The site's most distinctive residue is an arginine on an exposed β-strand of the target: a long, positively charged side chain with greasy residues on either side. A binder that settles here has to answer that charge and cover the hydrophobic surface around it. The target is an AMP-binding enzyme from Pseudomonas, and the sequence shown may be one domain of it. Enzymes of this family use ATP to activate acid substrates.

Target: GRADQQVKLRGFRIELGEIEARLGECPGVRDAAVIVREDAPGDKRLVAYFTGQVPIIGELHERLQGVLPDYMLPSAYVRLDALPLTANGKLDRRALPQPGSEALVSRAFEAPQGEI

The binder is a nanobody, numbered here sequentially along its chain.

Starting design: DVQLVESGGGLVQAGGSLRLSCAASGFTFSDSNMYWGRQAPGKGREWVSGITSDGSNTAYASSVKGRFTISRDNAKNTLYLQMNNLKPEDTALYYCVKEDTTYYEPGKYEVIRFYWGQGTQVTVSS

The predicted pose of the binder on its target:
């Protein structure tokens, strides 16, 4: 991957492009992008964005588990109709939606989830 | 409140069978894709099997394919895992897992996360 797609998360060096490539190999996935988000201070998480028809999302996760170490696995998956693009037709990573950023729409709290 | 209550675990000899159940409440069960996951001693959690909300599609981890069968009964809000030809490496805490999907700007995007239950222990002796 390119150096600008490499991040350090919880002491691990992570090539985002490798995660993206593995997602792109999954049946039903058209496009994929992975970023680290810090939507709350100090809380950095891997988030996978994808397009395409994937009827069972857990299959994406299983396929990544087979080829990536646990620390490279996304904590959330976001399905989009299309990845956002800049005027030049390149992926606009800054336009990727925040998981849970629509709290005003839903007002939902995250259900209690174990430490995973 | 979402509740996932697993049952049916126990001690079984290698080659044996068990049927796990998950009673679900606090959400519309028939609208959710559901999964089984597991965690063996000293290992991370792993995905085992998944089933779509209407039961039309199923998928399995390669390690269990052909031996385990996921099913659901939407009238009873219950998820099942039939486990046949069990092996010692199947020893784990087995979790019922709900897909937790939030829809934003209707039809535009969705965020998918997983909610794990408390688990039921399966121990396979050699």

The arginine is target R79. In the starting model, binder E110, in the long CDR3 loop, forms a salt bridge with it, and the two backbones also hydrogen-bond. On either side of E110, binder Y109 packs against target V78, L80 and P97, while binder I112 packs against target F50, I57 and Y77. Binder Y104, further back in CDR3, lies on target G100 and E102. The other half of the interface covers target P55 to E62: N33 and Y35 of CDR1 hydrogen-bond to the target backbone there, and T52 and A59 of CDR2 and W47 of the framework add packing. One feature looks awkward: binder R113 sits close to target R45, positive beside positive.

Everything said here about structure and binding is a model's prediction, not a measurement, and real binding may differ.

Each variant below is built on the best design so far, called the parent.

## Variant 1: G50D

Flagging G50D: probably a looser binder than the parent, which is kept. G50 lies in CDR2, where it only grazes target I56. The change puts a charged carboxylate in place of a residue with no side chain, and the model finds no placement it trusts, so the new contacts are unknown. A likely reason is that a negative charge gains nothing beside a greasy isoleucine.

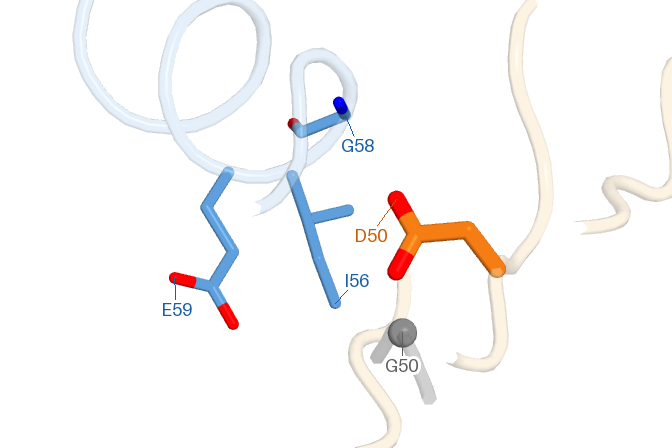
G50D in close-up, with the old side chain in gray, the new one in orange and target residues I56, G58 and E59 in blue. In every panel, a dashed line is a polar contact in that particular model; a bond that most other predictions lack is treated as absent in the text.

## Variant 2: G107R+E110G

In the G107R+E110G variant, predicted recognition of the target is poorer, and the parent stays. Both changes are in CDR3. G107 lightly touches target D81, while E110 holds R79 through the salt bridge, packing and a backbone hydrogen bond. Glycine at 110 has no side chain with which to pair with the arginine, which may account for some of the loss. The pose is uncertain, however, and the two changes come together, so neither can be blamed alone.

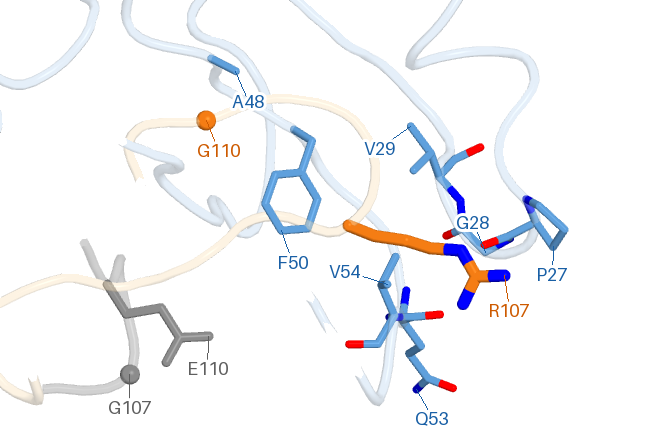
G107R and E110G laid onto the earlier design's pose, with target residues P27, G28, V29, A48, F50, Q53 and V54.

## Variant 3: Y35W+Y109S

There is reason to expect that Y35W+Y109S makes binding to the target weaker, so the parent is unchanged. Y35, in CDR1, packs on target I56 and G58 and hydrogen-bonds to the backbone of I57 and G58. Y109, in CDR3, covers V78, L80 and P97. Serine is too small and polar to replace that aromatic cover, a plausible cause of the drop, but the tryptophan may contribute too. The model offers no dependable pose to separate them.

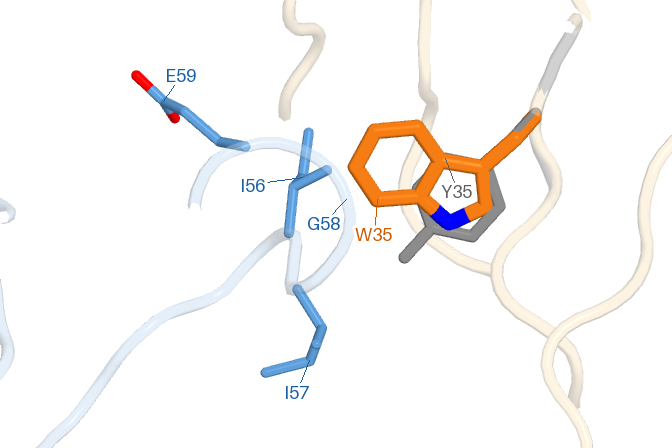
Y35W laid onto the earlier design's pose, with target residues I56, I57, G58 and E59.

## Variant 4: N33Y+N57S

Flagging N33Y+N57S: probably looser than the parent, which carries on. The side chain of N33 hydrogen-bonds to the backbone of target P55, and N57, in CDR2, brushes P55 and I56. Tyrosine is much bulkier than asparagine and may not fit the same space. That is only a suggestion, since the new arrangement is not predicted with confidence and the serine arrives at the same time.

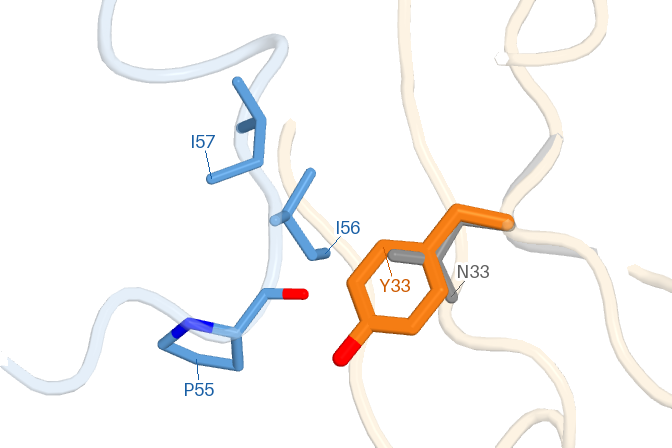
N33Y laid onto the earlier design's pose, with target residues P55, I56 and I57.

## Variant 5: E110M

In the E110M variant, recognition of the target is expected to be poorer, and the parent remains. This change stands alone, so it tests E110 directly. Methionine is similar in length to glutamate but uncharged, so it cannot form the salt bridge with target R79. Losing that charge pairing is the simplest explanation, although the model does not commit to a pose for the variant.

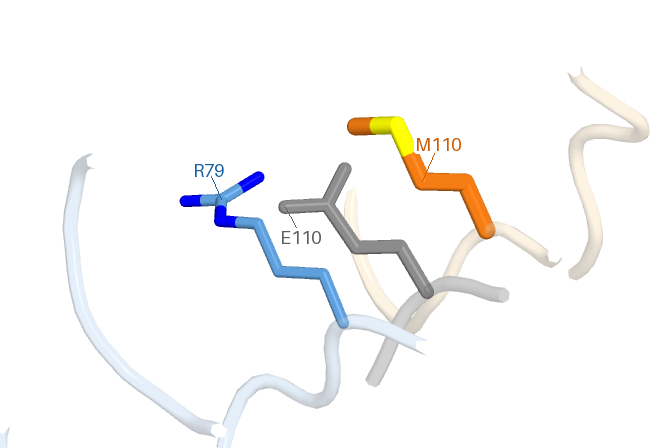
E110M in close-up, with target residue R79.

## Variant 6: N33Q+G107D

There is reason to expect that N33Q+G107D makes binding to the target weaker, and the parent is retained. Glutamine keeps the amide of N33 but holds it on a longer side chain, so the hydrogen bond to the backbone of P55 may not survive. At 107, aspartate brings a negative charge to a spot near target D81, itself negative. Like charges repel, which may be part of the problem. With no reliable pose and two changes at once, the share of each stays open.

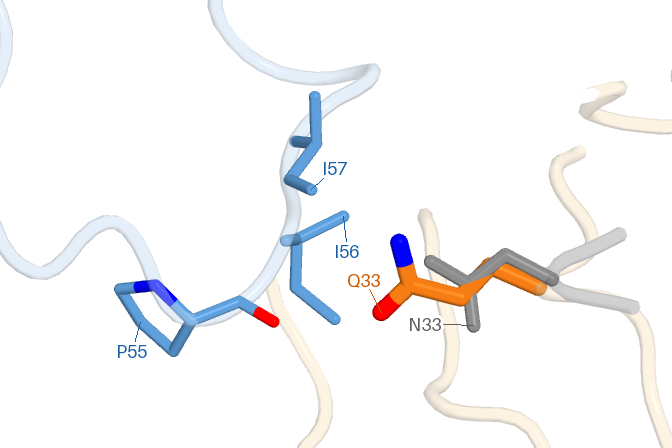
N33Q in close-up, with target residues P55, I56 and I57.

## Variant 7: I112Q

Flagging I112Q: probably looser than the parent, which is not replaced. I112 is the greasy anchor of CDR3, packed against target F50, I57 and Y77, with a backbone hydrogen bond to Y77. Glutamine is about as large but polar, and probably suits this hydrophobic surface badly. The model gives no firm view of where the loop ends up.

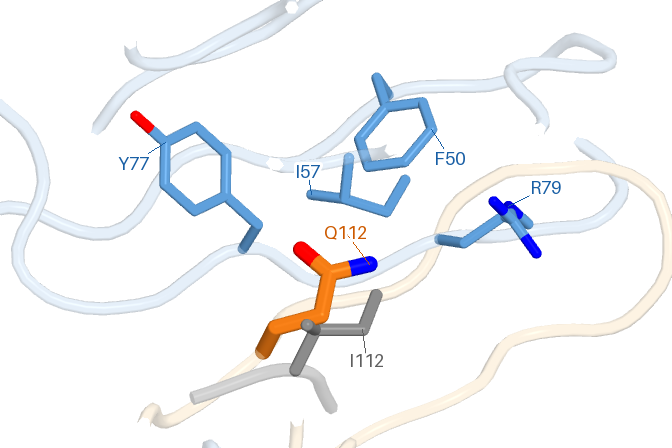
I112Q laid onto the earlier design's pose, with target residues F50, I57, Y77 and R79.

## Variant 8: T102I

In the T102I variant, predicted recognition of the target is poorer, so the parent holds. T102 lies in CDR3 but has no steady contact with the target in the parent, and the variant's pose is too uncertain to show a new one. The contacts therefore do not explain this result.

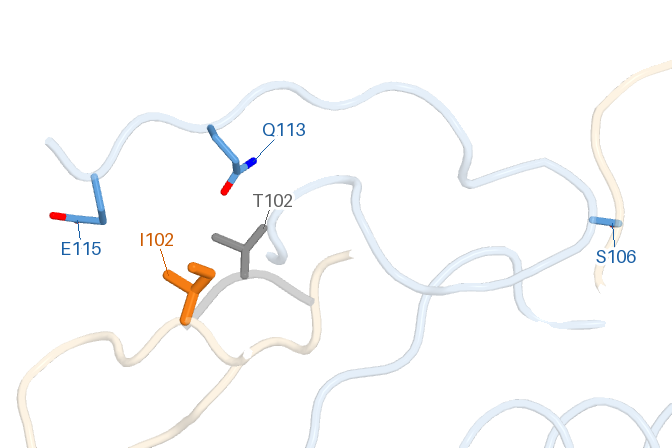
T102I in close-up, with target residues S106, Q113 and E115.

## Variant 9: Y104V

There is reason to expect that Y104V makes binding to the target weaker, and the parent stands. Y104 lays its ring on target G100 and E102. Valine is far smaller and has no ring, so it probably leaves part of that surface uncovered. Its actual contacts cannot be read, because the predicted placement is not trustworthy.

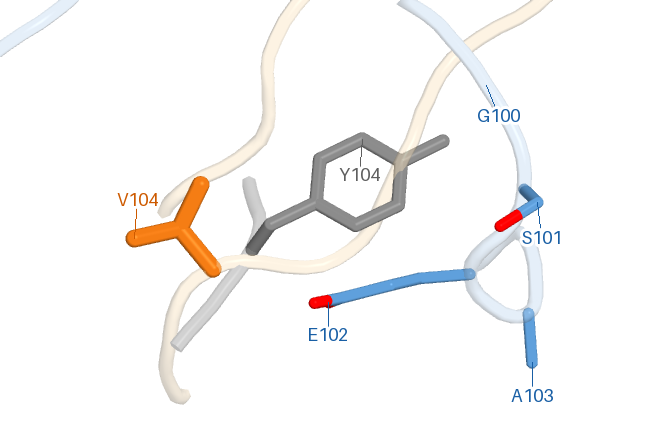
Y104V in close-up, with target residues G100, S101, E102 and A103.

## Variant 10: G107S+R113E

Flagging G107S+R113E: probably tighter than the parent, and this variant becomes the new parent. S107 now hydrogen-bonds to target E102, where G107 only skimmed D81. At 113, the arginine that crowded target R45 gives way to a glutamate that lightly touches it. Replacing like charges with opposite ones is a sensible reason for the gain. Still, the whole pose shifts and both changes arrive together, so the credit cannot be divided.

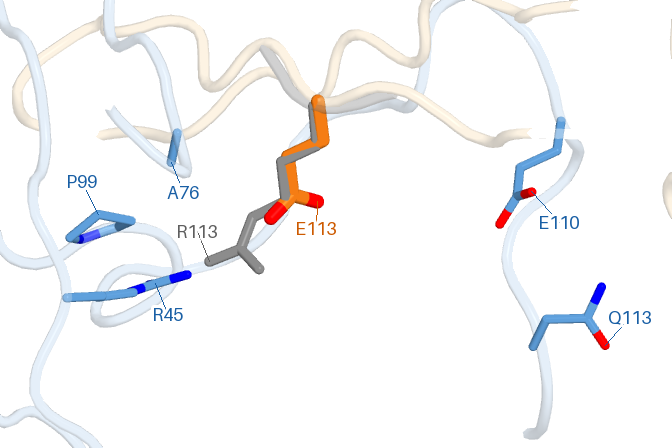
R113E in close-up, with target residues R45, A76, P99, E110 and Q113.

## Variant 11: I112V

In the I112V variant, recognition of the target is predicted to be much poorer, and the parent is kept. Valine is still greasy but one carbon smaller than isoleucine. I112 packs on target F50, I57 and Y77, and the shorter side chain probably fills that space less well. So large a drop is surprising for so small a change, and without a confident pose the contacts cannot fully account for it.

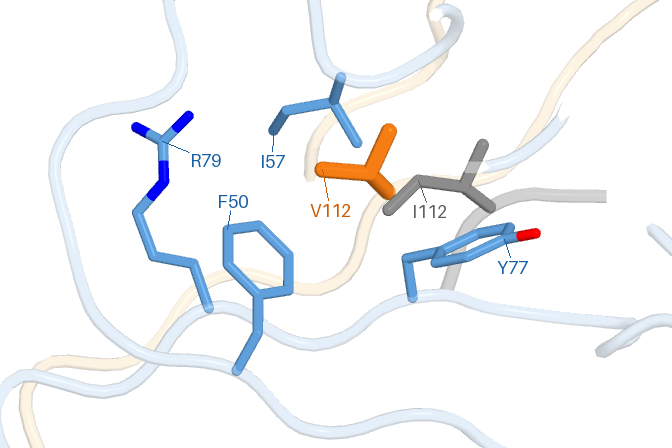
I112V in close-up, with target residues F50, I57, Y77 and R79.

## Variant 12: Y109R

There is reason to expect that Y109R makes binding to the target much weaker, so the parent does not change. In the current parent, Y109 packs on target V78, L80 and P97, and its side chain hydrogen-bonds to the backbone of Q98. Arginine brings a positive charge to a hydrophobic patch next to R79, which is also positive, and this probably works against it. The model settles on no clear pose.

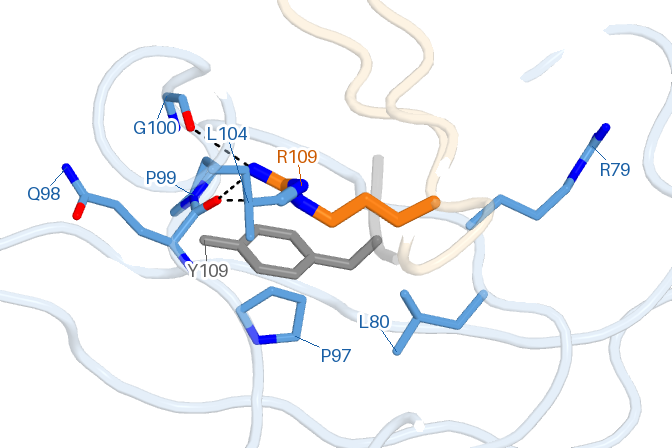
Y109R in close-up, with target residues R79, L80, P97, Q98, P99, G100 and L104.

## Variant 13: N33F+A59R

Flagging N33F+A59R: probably much looser than the parent, which continues. In this parent, N33 only grazes target P55, while A59, in CDR2, packs on I56 and E59. Both replacements are far bulkier than the residues they replace, and crowding is a reasonable guess at the cause. Which one does the harm is unknown, as the pose is unreliable and neither is tested alone.

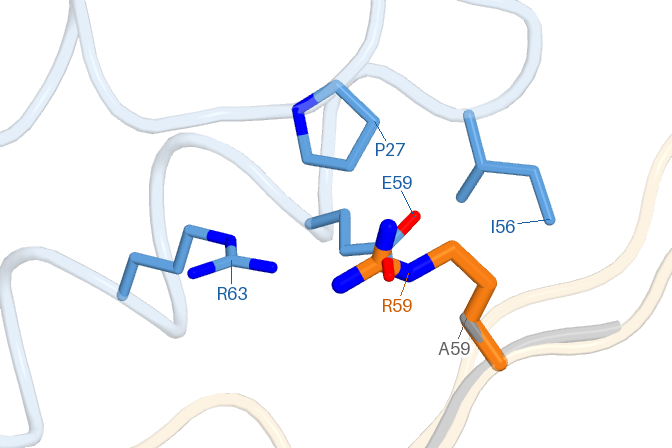
A59R laid onto the earlier design's pose, with target residues P27, I56, E59 and R63.

## Variant 14: N57L+Y104L

In the N57L+Y104L variant, predicted recognition of the target is much poorer, and the parent stays in place. N57 touches target I56 only lightly, but Y104 now packs along G100, E102, A103 and L104. Leucine is greasy yet lacks the broad aromatic ring, so cover over this stretch is probably lost. The leucine at 57 could also matter, and no confident pose is available to settle it.

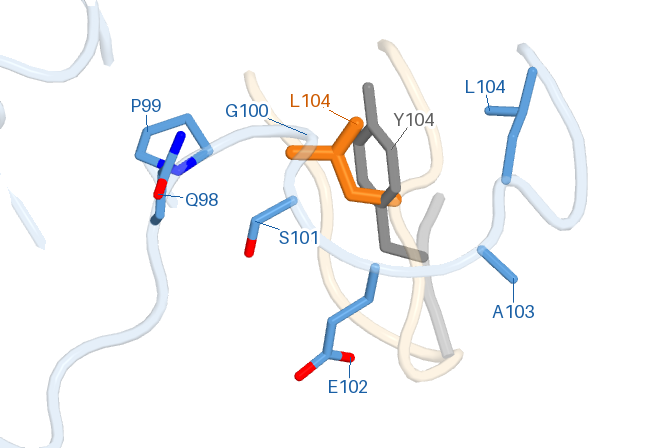
Y104L laid onto the earlier design's pose, with target residues Q98, P99, G100, S101, E102, A103 and L104.

## Variant 15: Y35N

There is reason to expect that Y35N makes binding to the target stronger, and the variant becomes the new parent. On its face this is puzzling. Y35 packs on target I56 and G58 and hydrogen-bonds to the backbone of I57, whereas N35 barely reaches I56 and G58. The gains come from neighbors: binder E99 now packs on I57 and hydrogen-bonds to its backbone, and F114 packs on G58. There are losses too, including backbone hydrogen bonds from binder W47 to Q65 and from S62 to E62, and the packing of I112 on F50. The smaller asparagine may make room for E99, but the contacts alone do not prove a net gain.

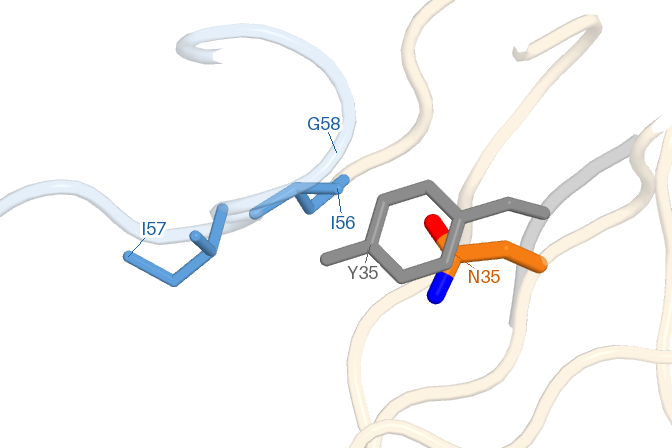
Y35N in close-up, with target residues I56, I57 and G58.

## Variant 16: N57I+Y109F

Flagging N57I+Y109F: probably tighter than the parent, and it is carried forward. At 57, isoleucine packs on target P55, as asparagine did. At 109, phenylalanine gives up the tyrosine's hydrogen bond to the backbone of Q98 but packs on V78, L80, P97, Q98 and P99. Elsewhere, binder E99 gains a hydrogen bond to the backbone of G58, Y104 packs on P99 and E113 on A76, while V111 lets go of P99. Both new side chains are greasier and face prolines, which plausibly helps, though their effects are not separated.

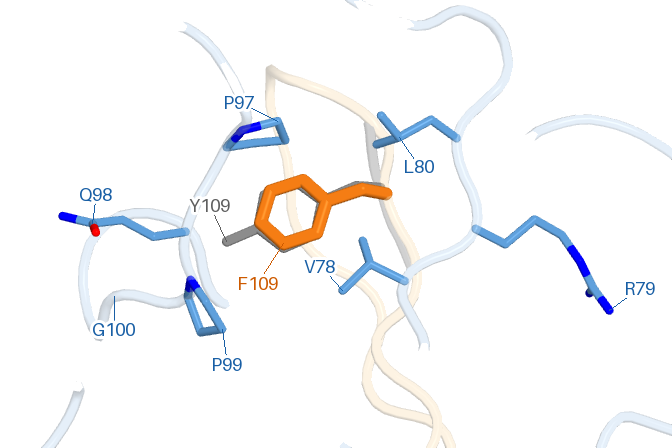
Y109F in close-up, with target residues V78, R79, L80, P97, Q98, P99 and G100.

## Variant 17: E110S+E113Q

In the E110S+E113Q variant, recognition of the target is predicted to be much poorer, so the parent is unchanged. In the parent, E110 forms a salt bridge with target R79 and E113 forms one with R45. S110 keeps only the backbone hydrogen bond to R79. Q113 turns to A103, packing on it and hydrogen-bonding to its backbone. Binder F114 also loses its packing on G58 and H61, and E99 its bond to the backbone of G58, against small gains by A61 on E62 and I112 on F50. Losing two charge pairs at once is the likeliest cause, but the pair of changes does not show which matters more.

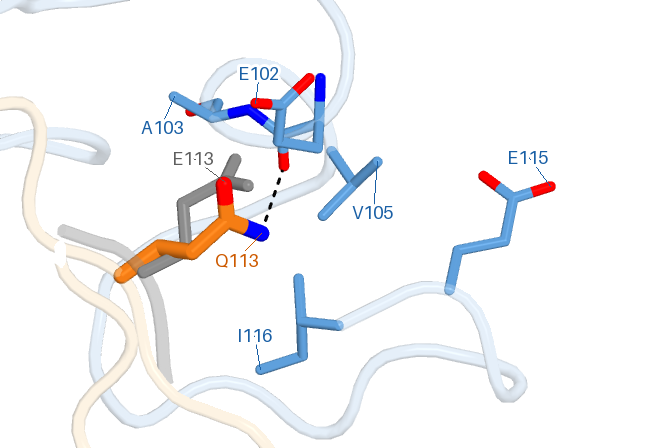
E113Q, with the old binder laid onto the new pose, and target residues E102, A103, V105, E115 and I116.

## Variant 18: T52F+T101M

There is reason to expect that T52F+T101M makes binding to the target weaker, and the parent is retained. T52 packs on target P55 and I56, but the larger F52 keeps only P55. T101 has no steady contact, and M101 merely brushes A108 and F109. Meanwhile the backbone hydrogen bonds from binder Y103 to V105 and from binder E105 to A103 disappear, outweighing V111's renewed packing on P99. Extra bulk may disturb the fit, though which change does so is unclear.

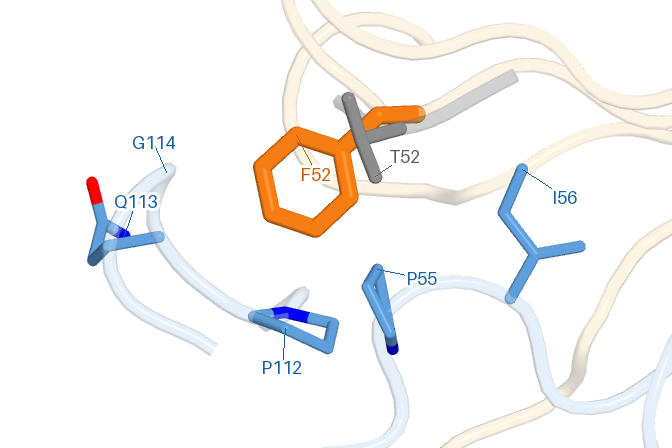
T52F in close-up, with target residues P55, I56, P112, Q113 and G114.

## The final design

The best design is the parent left standing after variant 18. It carries Y35N, N57I, G107S, Y109F and R113E, and is predicted to bind far better than the starting design.

Final design: DVQLVESGGGLVQAGGSLRLSCAASGFTFSDSNMNWGRQAPGKGREWVSGITSDGSITAYASSVKGRFTISRDNAKNTLYLQMNNLKPEDTALYYCVKEDTTYYEPSKFEVIEFYWGQGTQVTVSS

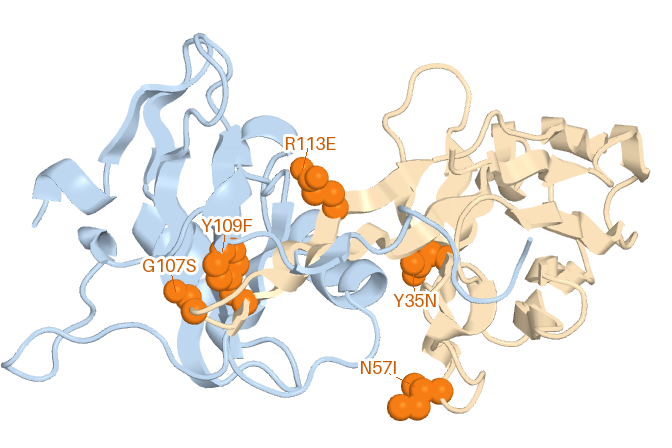
The whole final complex, with the target in pale blue, the binder in pale orange and the side chains that differ from the start shown as orange spheres.

## What this target wants from a binder

The predictions favor a CDR3 that alternates charge and grease along the strand around target R79. Position 110 should be a glutamate: the methionine variant, tested alone, does worse, and glycine and serine fail in company with other changes. Position 113 also seems to favor a negative charge, facing target R45, though both its glutamate and its glutamine are tested only alongside another change.

Between and beside these charges, the site favors hydrophobic side chains of the right size. Position 112 wants isoleucine, since polar glutamine and smaller valine each do worse alone. Position 109 wants an aromatic ring against V78, L80 and P97. Arginine there is much worse by itself, while phenylalanine appears in an improved pair. Position 104 also favors an aromatic residue over the stretch from P99 to L104, as valine alone does worse and leucine does so in a pair.

Over the P55 to E62 segment, small or modest side chains look safer. Asparagine at 35 improves the prediction on its own, with E99 taking over contacts to I57. No replacement at 33 helps, but every one is paired with another change, so keeping asparagine is a cautious choice. At 57, isoleucine appears in a better pair, while leucine and serine appear in worse ones. Bulk at 52 or 59 and a charge at 50 are best avoided, though only the last is tested alone. At 107, serine is the one replacement found in an improved variant, again without proof that it deserves the credit.